# Tracing a minibinder's interface with GlpE

The starting design was a helical minibinder of 92 residues, directed at the thiosulfate sulfurtransferase GlpE from Usitatibacter.

Target sequence: MANAPVVREIPATELKAMFDRGETFELIDVRTRAERSIAEIHGSRLLDQGSYDALTQLDHDTPLVFTCHHGERSRQAAQHFAQLGFENVSNVSDGIDGWSLSVDPGVRRY

Starting binder sequence: SELARRFFLVNSEVRNGAIDIALELGDDRIRERAEEIFNEAYRLVAAAPAAGRTSAYQRRVLLSALDEFERALRSRGYNGYSPRIEELRRLV

The binder lay against the target mainly through helix 1. At one end, its Arg5, Phe8 and Leu9 gathered around the target's Tyr52. Farther along, its Arg15, Asn16, Ile19 and Asp20 met a polar patch around the target's Thr32 and Arg73.

All structures and binding effects here came from computation, not experiment. Each trial mutated the template, meaning the best binder so far, and was compared with it.

## Trial 1

Isoleucine 30 was changed to leucine, tyrosine 42 to serine and proline 83 to glutamate. None had touched the target steadily. The change was predicted to help binding, and the variant became the template.

The new residues made no steady contacts either, and binder Ile19 lost touch with target Thr32. The contacts did not explain the gain.

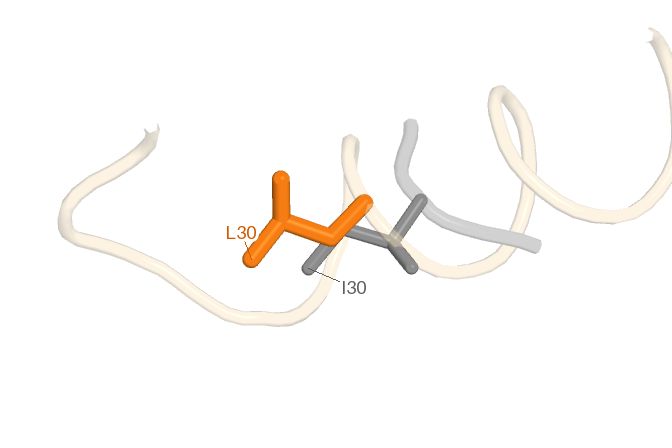
Isoleucine 30 to leucine, with no target residue near enough to draw; close-ups show old side chains in gray, new ones in orange and target residues in blue. Each close-up shows one of several predicted models, with close polar atoms joined by dashes; only those that persist from model to model count as bonds in the text.

## Trial 2

Leucine 9 became isoleucine, asparagine 16 valine and leucine 23 methionine. Leu9 had packed against target Gln49 and Tyr52, and Leu23 had grazed Tyr110. Asn16 had touched Thr32 and hydrogen-bonded to Arg73 and the Val30 backbone. With these mutations, the binder was expected to bind far less avidly, and they were dropped.

The pose shifted. Ile9 kept only target Tyr52, Val16 kept only Thr32, and Met23 met Ala34. Valine's side chain cannot hydrogen-bond, which may have contributed.

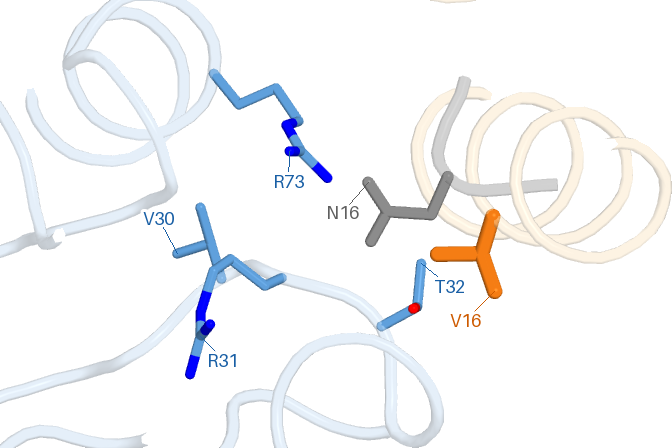
Asparagine 16 to valine, beside target Val30, Arg31, Thr32 and Arg73.

## Trial 3

Asparagine 16 became aspartate, serine 42 tyrosine and serine 82 glycine. Only Asn16 had made steady contacts, with target Val30, Thr32 and Arg73. When these mutations entered the template, predicted binding improved, and all were carried forward.

Asp16 retained only the packing against target Thr32, a contact Ile19 also regained. The restored Tyr42 now lay against Gln76 and His80 and hydrogen-bonded to the latter, while Gly82 made no steady contact. Both the new ring contacts and a negative charge near target arginines could have helped.

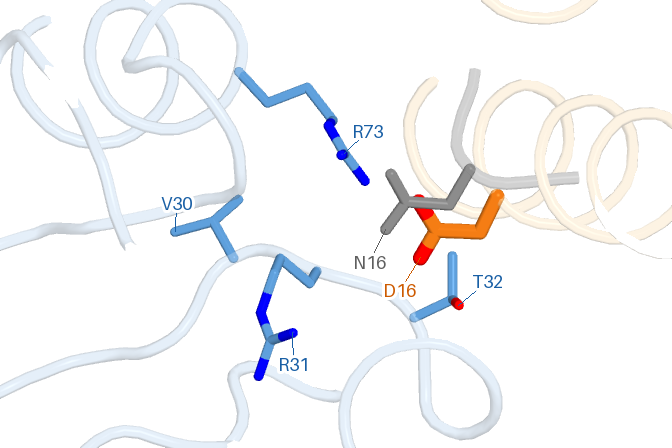
Asparagine 16 to aspartate, beside target Val30, Arg31, Thr32 and Arg73.

## Trial 4

Leucine 9 became asparagine, isoleucine 19 glutamate and arginine 43 phenylalanine. Leu9 had rested on target Gln49 and Tyr52, and Ile19 on Thr32 and Arg73, while Arg43 had brushed Glu72 and Gln76. The variant was predicted to bind far less avidly than the template and was set aside.

No reliable pose emerged. Making two hydrophobic interface residues polar was a plausible cause.

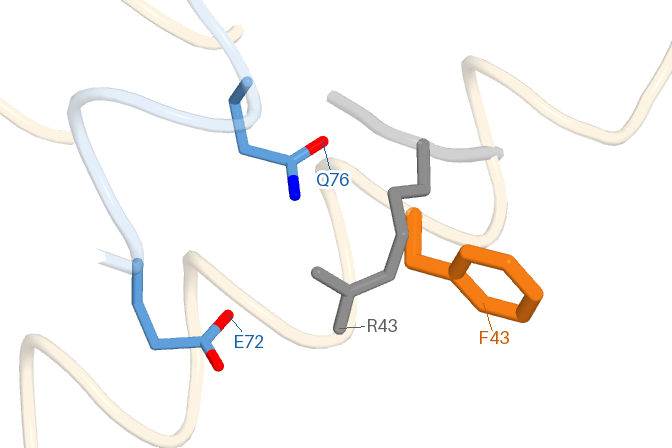
Arginine 43 to phenylalanine, laid onto the template's pose near target Glu72 and Gln76.

## Trial 5

Phenylalanine 8 became isoleucine, isoleucine 19 methionine and arginine 43 leucine. Phe8 had nestled among target Leu47, Tyr52, Ala77 and His80. Ile19 had touched Thr32 and Arg73, and Arg43 had skimmed Glu72 and Gln76. In the presence of these mutations, modelled binding appeared greatly diminished, so the template stayed.

The binder could not be placed with confidence. All three replacements were hydrophobic, suggesting that shape mattered too; isoleucine might not fill the space of a flat ring.

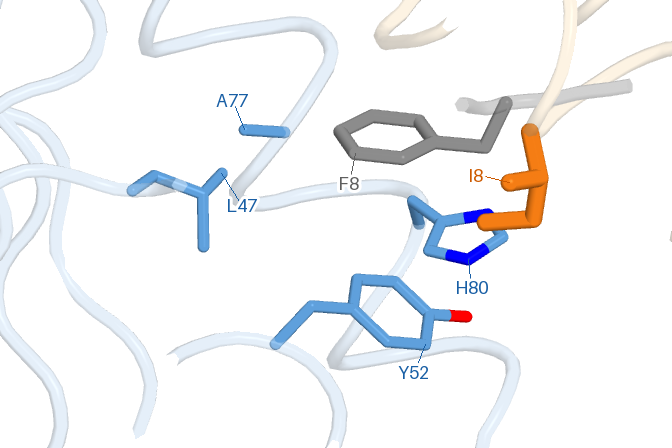
Phenylalanine 8 to isoleucine, laid onto the template's pose among target Leu47, Tyr52, Ala77 and His80.

## Trial 6

Arginine 5 became proline, phenylalanine 8 tryptophan and glutamate 35 arginine. Arg5 had touched target Tyr52 and formed a salt bridge with Asp53. Phe8 had occupied the pocket beside Tyr52, and binder Glu35 had paired with target Arg73. The change was predicted to hurt binding and was not kept.

Trp8 preserved the pocket contacts and added target Gln76, but Pro5 made no steady contact, and Arg35 put a positive charge beside Arg73. Losing both salt bridges probably outweighed any contacts gained.

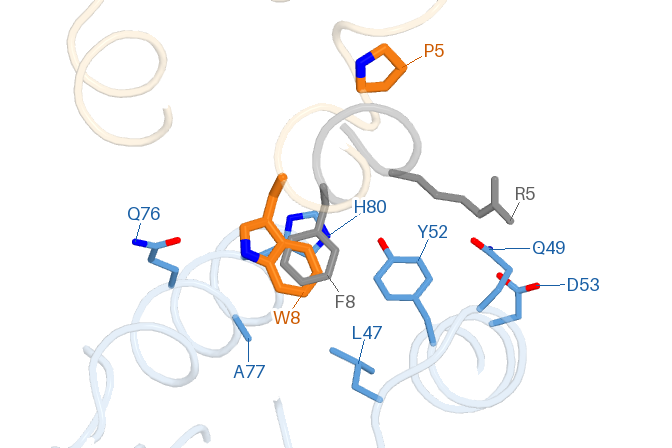
Phenylalanine 8 to tryptophan and arginine 5 to proline, near target Leu47, Tyr52, Asp53 and His80.

## Trial 7

Aspartate 16, which had packed against target Thr32, became glutamate. With this mutation, the binder was expected to bind far less avidly, and Asp16 stayed.

The pose became uncertain. Since glutamate keeps the charge and adds one methylene group, the site apparently had little tolerance for extra length.

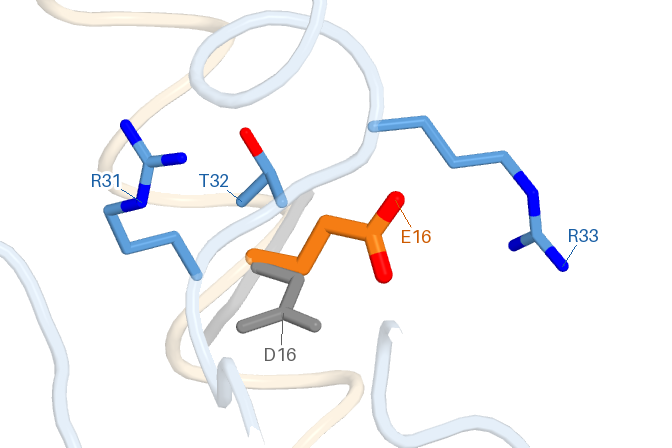
Aspartate 16 to glutamate, beside target Arg31, Thr32 and Arg33.

## Trial 8

Aspartate 16 became histidine, tyrosine 42 tryptophan and tyrosine 57 phenylalanine. Asp16 had touched target Thr32, Tyr42 had engaged Gln76 and His80, and Tyr57 had lacked steady contacts. When these mutations were introduced, predicted binding was greatly weakened, and they were discarded.

No dependable pose was found. Histidine's bulk at position 16 was a reasonable suspect after trial 7, although its effect was not isolated.

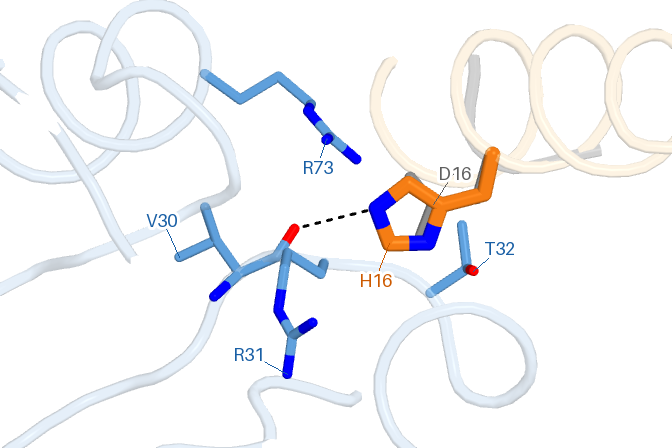
Aspartate 16 to histidine, beside target Val30, Arg31, Thr32 and Arg73.

## Trial 9

Phenylalanine 8 became leucine, glutamate 35 phenylalanine and asparagine 39 aspartate. These residues had contacted the target's Tyr52 pocket, Arg73 and Gln76, respectively. The variant was predicted to bind far less avidly than the template, which was retained.

It had no convincing pose. Removing the pocket's aromatic ring and a salt bridge together may have loosened two separate anchors.

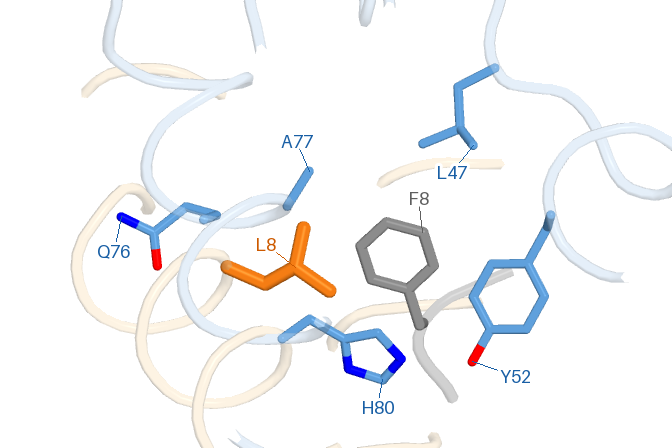
Phenylalanine 8 to leucine, laid onto the template's pose near target Leu47, Tyr52, Ala77 and His80.

## Trial 10

Asparagine 11, which had no steady target contact, became leucine. In the presence of Leu11, modelled binding appeared greatly enhanced, and the variant became the template.

Leu11 made no steady contact either, so the reason was unclear. Leucine favors helices more than asparagine does and may have steadied helix 1 between Phe8 and Arg15.

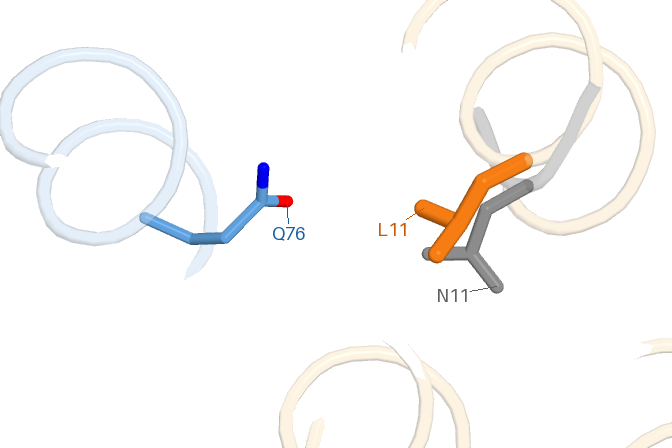
Asparagine 11 to leucine, near target Gln76.

## Trial 11

Phenylalanine 8 became lysine, aspartate 20 glutamate and tyrosine 42 tryptophan. Phe8 had filled the target's Tyr52 pocket, and Asp20 had hydrogen-bonded to Thr32. Tyr42 had packed against Gln76 and His80, with hydrogen bonds to His80 and Gln83. The change was predicted to hurt binding severely and was rejected.

The binder's position was unresolved. Placing charged lysine in a largely hydrophobic pocket was probably costly, though the other mutations may have contributed.

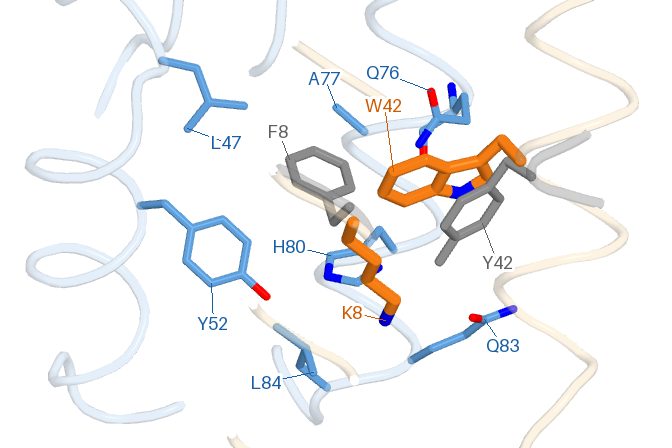
Phenylalanine 8 to lysine and tyrosine 42 to tryptophan, laid onto the template's pose near target Tyr52, Gln76, His80 and Gln83.

## Trial 12

Isoleucine 19 became arginine, aspartate 20 tyrosine and glutamate 35 tryptophan. Ile19 had touched target Thr32 and Arg73, Asp20 had hydrogen-bonded to Thr32, and binder Glu35 had paired with Arg73. With these mutations, the binder was expected to bind far less avidly, and the template stood.

Arg19 formed a salt bridge with the target's own Glu35 but brought a like charge close to Arg73. Tyr20 had no steady contact, and Trp35 lay across Glu72, Arg73 and Gln76. Binder Leu23 also lost its packing. The added bulk apparently could not replace the polar pairings.

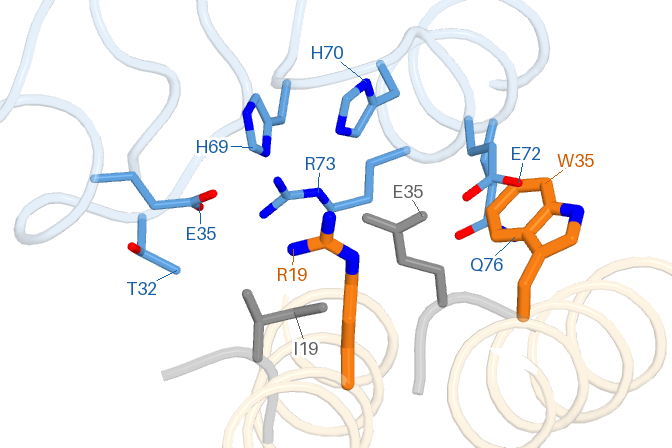
Isoleucine 19 to arginine and glutamate 35 to tryptophan, near target Thr32, Glu35, Glu72, Arg73 and Gln76.

## Trial 13

Asparagine 39, which had rested against target Gln76, became leucine. When Leu39 was introduced, predicted binding was left essentially unchanged, so Asn39 stayed.

Leucine kept the contact, although binder Tyr42 stopped packing against target His80. Position 39 evidently did not require an amide.

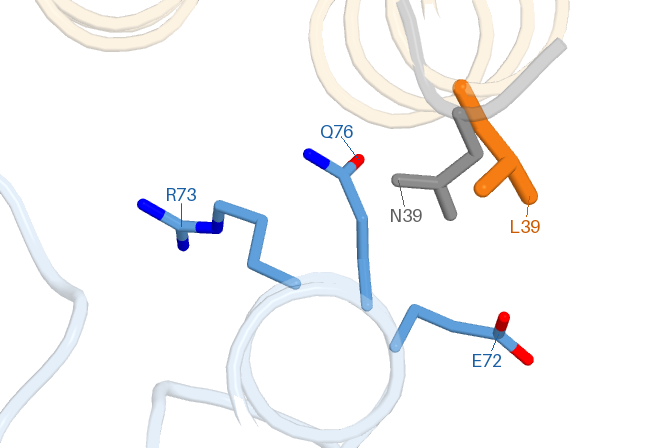
Asparagine 39 to leucine, near target Glu72, Arg73 and Gln76.

## Trial 14

Arginine 15, which had packed against target Arg73, became tyrosine. The variant was predicted to bind less avidly than the template and was not adopted.

Tyr15 still touched Arg73, but binder Leu23 lost contact with target Glu35. The rigid ring may have disturbed the seating of helix 1.

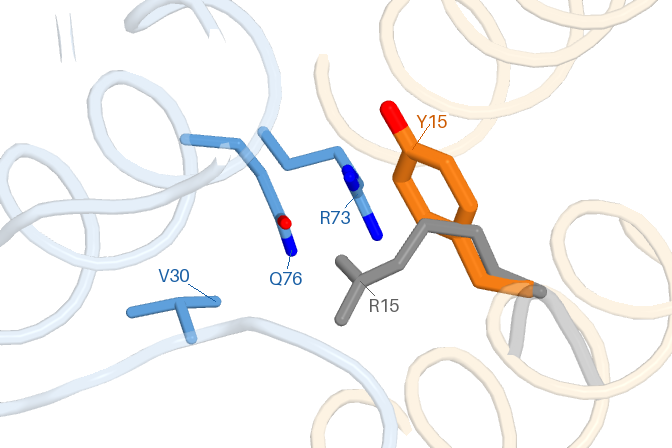
Arginine 15 to tyrosine, near target Val30, Arg73 and Gln76.

## Trial 15

Leucine 11 became histidine, asparagine 39 aspartate and tyrosine 42 tryptophan. Leu11 had lacked steady contacts, Asn39 had touched target Gln76, and Tyr42 had engaged Gln76, His80 and Gln83. In the presence of these mutations, modelled binding appeared about the same, and the template remained.

His11 grazed target Gln76. Asp39 gained a salt bridge with Arg75 and a hydrogen bond to Gln76 but approached the like-charged Glu72. Trp42 kept tyrosine's packing without its hydrogen bonds. Gains and losses may have cancelled, and neither Trp42 nor Asp39 seemed enough alone to explain the earlier lost poses.

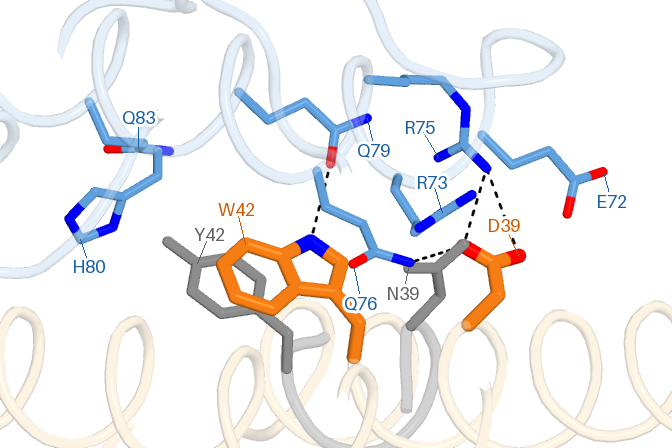
Tyrosine 42 to tryptophan and asparagine 39 to aspartate, near target Glu72, Arg75, Gln76, His80 and Gln83.

## Trial 16

Aspartate 16, which had touched target Thr32, reverted to asparagine. The change was predicted to hurt binding, and aspartate was kept.

Asn16 also touched Thr32, but its original hydrogen bonds did not return, and binder Tyr42 lost its packing against target His80. Because the two side chains are similar in size, the result suggested that negative charge helped, although Asp16 formed no steady salt bridge.

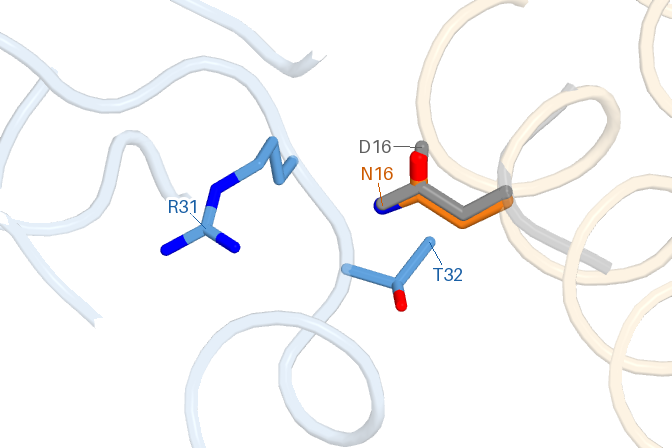
Aspartate 16 to asparagine, beside target Arg31 and Thr32.

## The final design

The best design was that of trial 10: SELARRFFLVLSEVRDGAIDIALELGDDRLRERAEEIFNEAYRLVAAAPAAGRTSAYQRRVLLSALDEFERALRSRGYNGYGERIEELRRLV

It differed from the start at Leu11, Asp16, Leu30, Gly82 and Glu83. Its interface was modelled with confidence, and it was predicted to bind far better than the starting design.

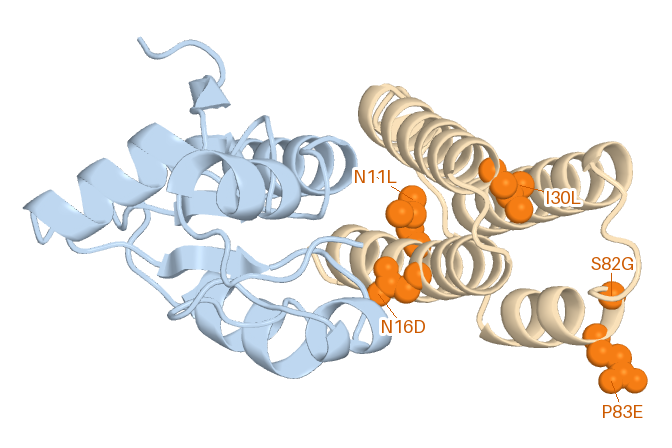
The final complex, with the target in pale blue, the binder in pale orange and side chains that differ from the start as orange spheres.

## What this target wants from a binder

The predictions favored an aromatic ring, here Phe8, among target Leu47, Tyr52, Ala77 and His80, flanked by hydrophobic Leu9 and by Arg5 paired with target Asp53. Around target Thr32 and Arg73, they favored short, acidic Asp16, flexible Arg15, hydrophobic Ile19 and hydrogen-bonding Asp20. On helix 2, binder Glu35 balanced target Arg73, and an aromatic residue at 42 covered Gln76 and His80, while position 39 was permissive. Leucine was strongly preferred to asparagine at 11 despite making no steady contact.

The predictions argued against lengthening residue 16, removing its charge or placing tyrosine at 15. They also disfavored nonaromatic residues at 8, lost salt bridges and added positive charge beside target Arg73, though these were tested only alongside other mutations.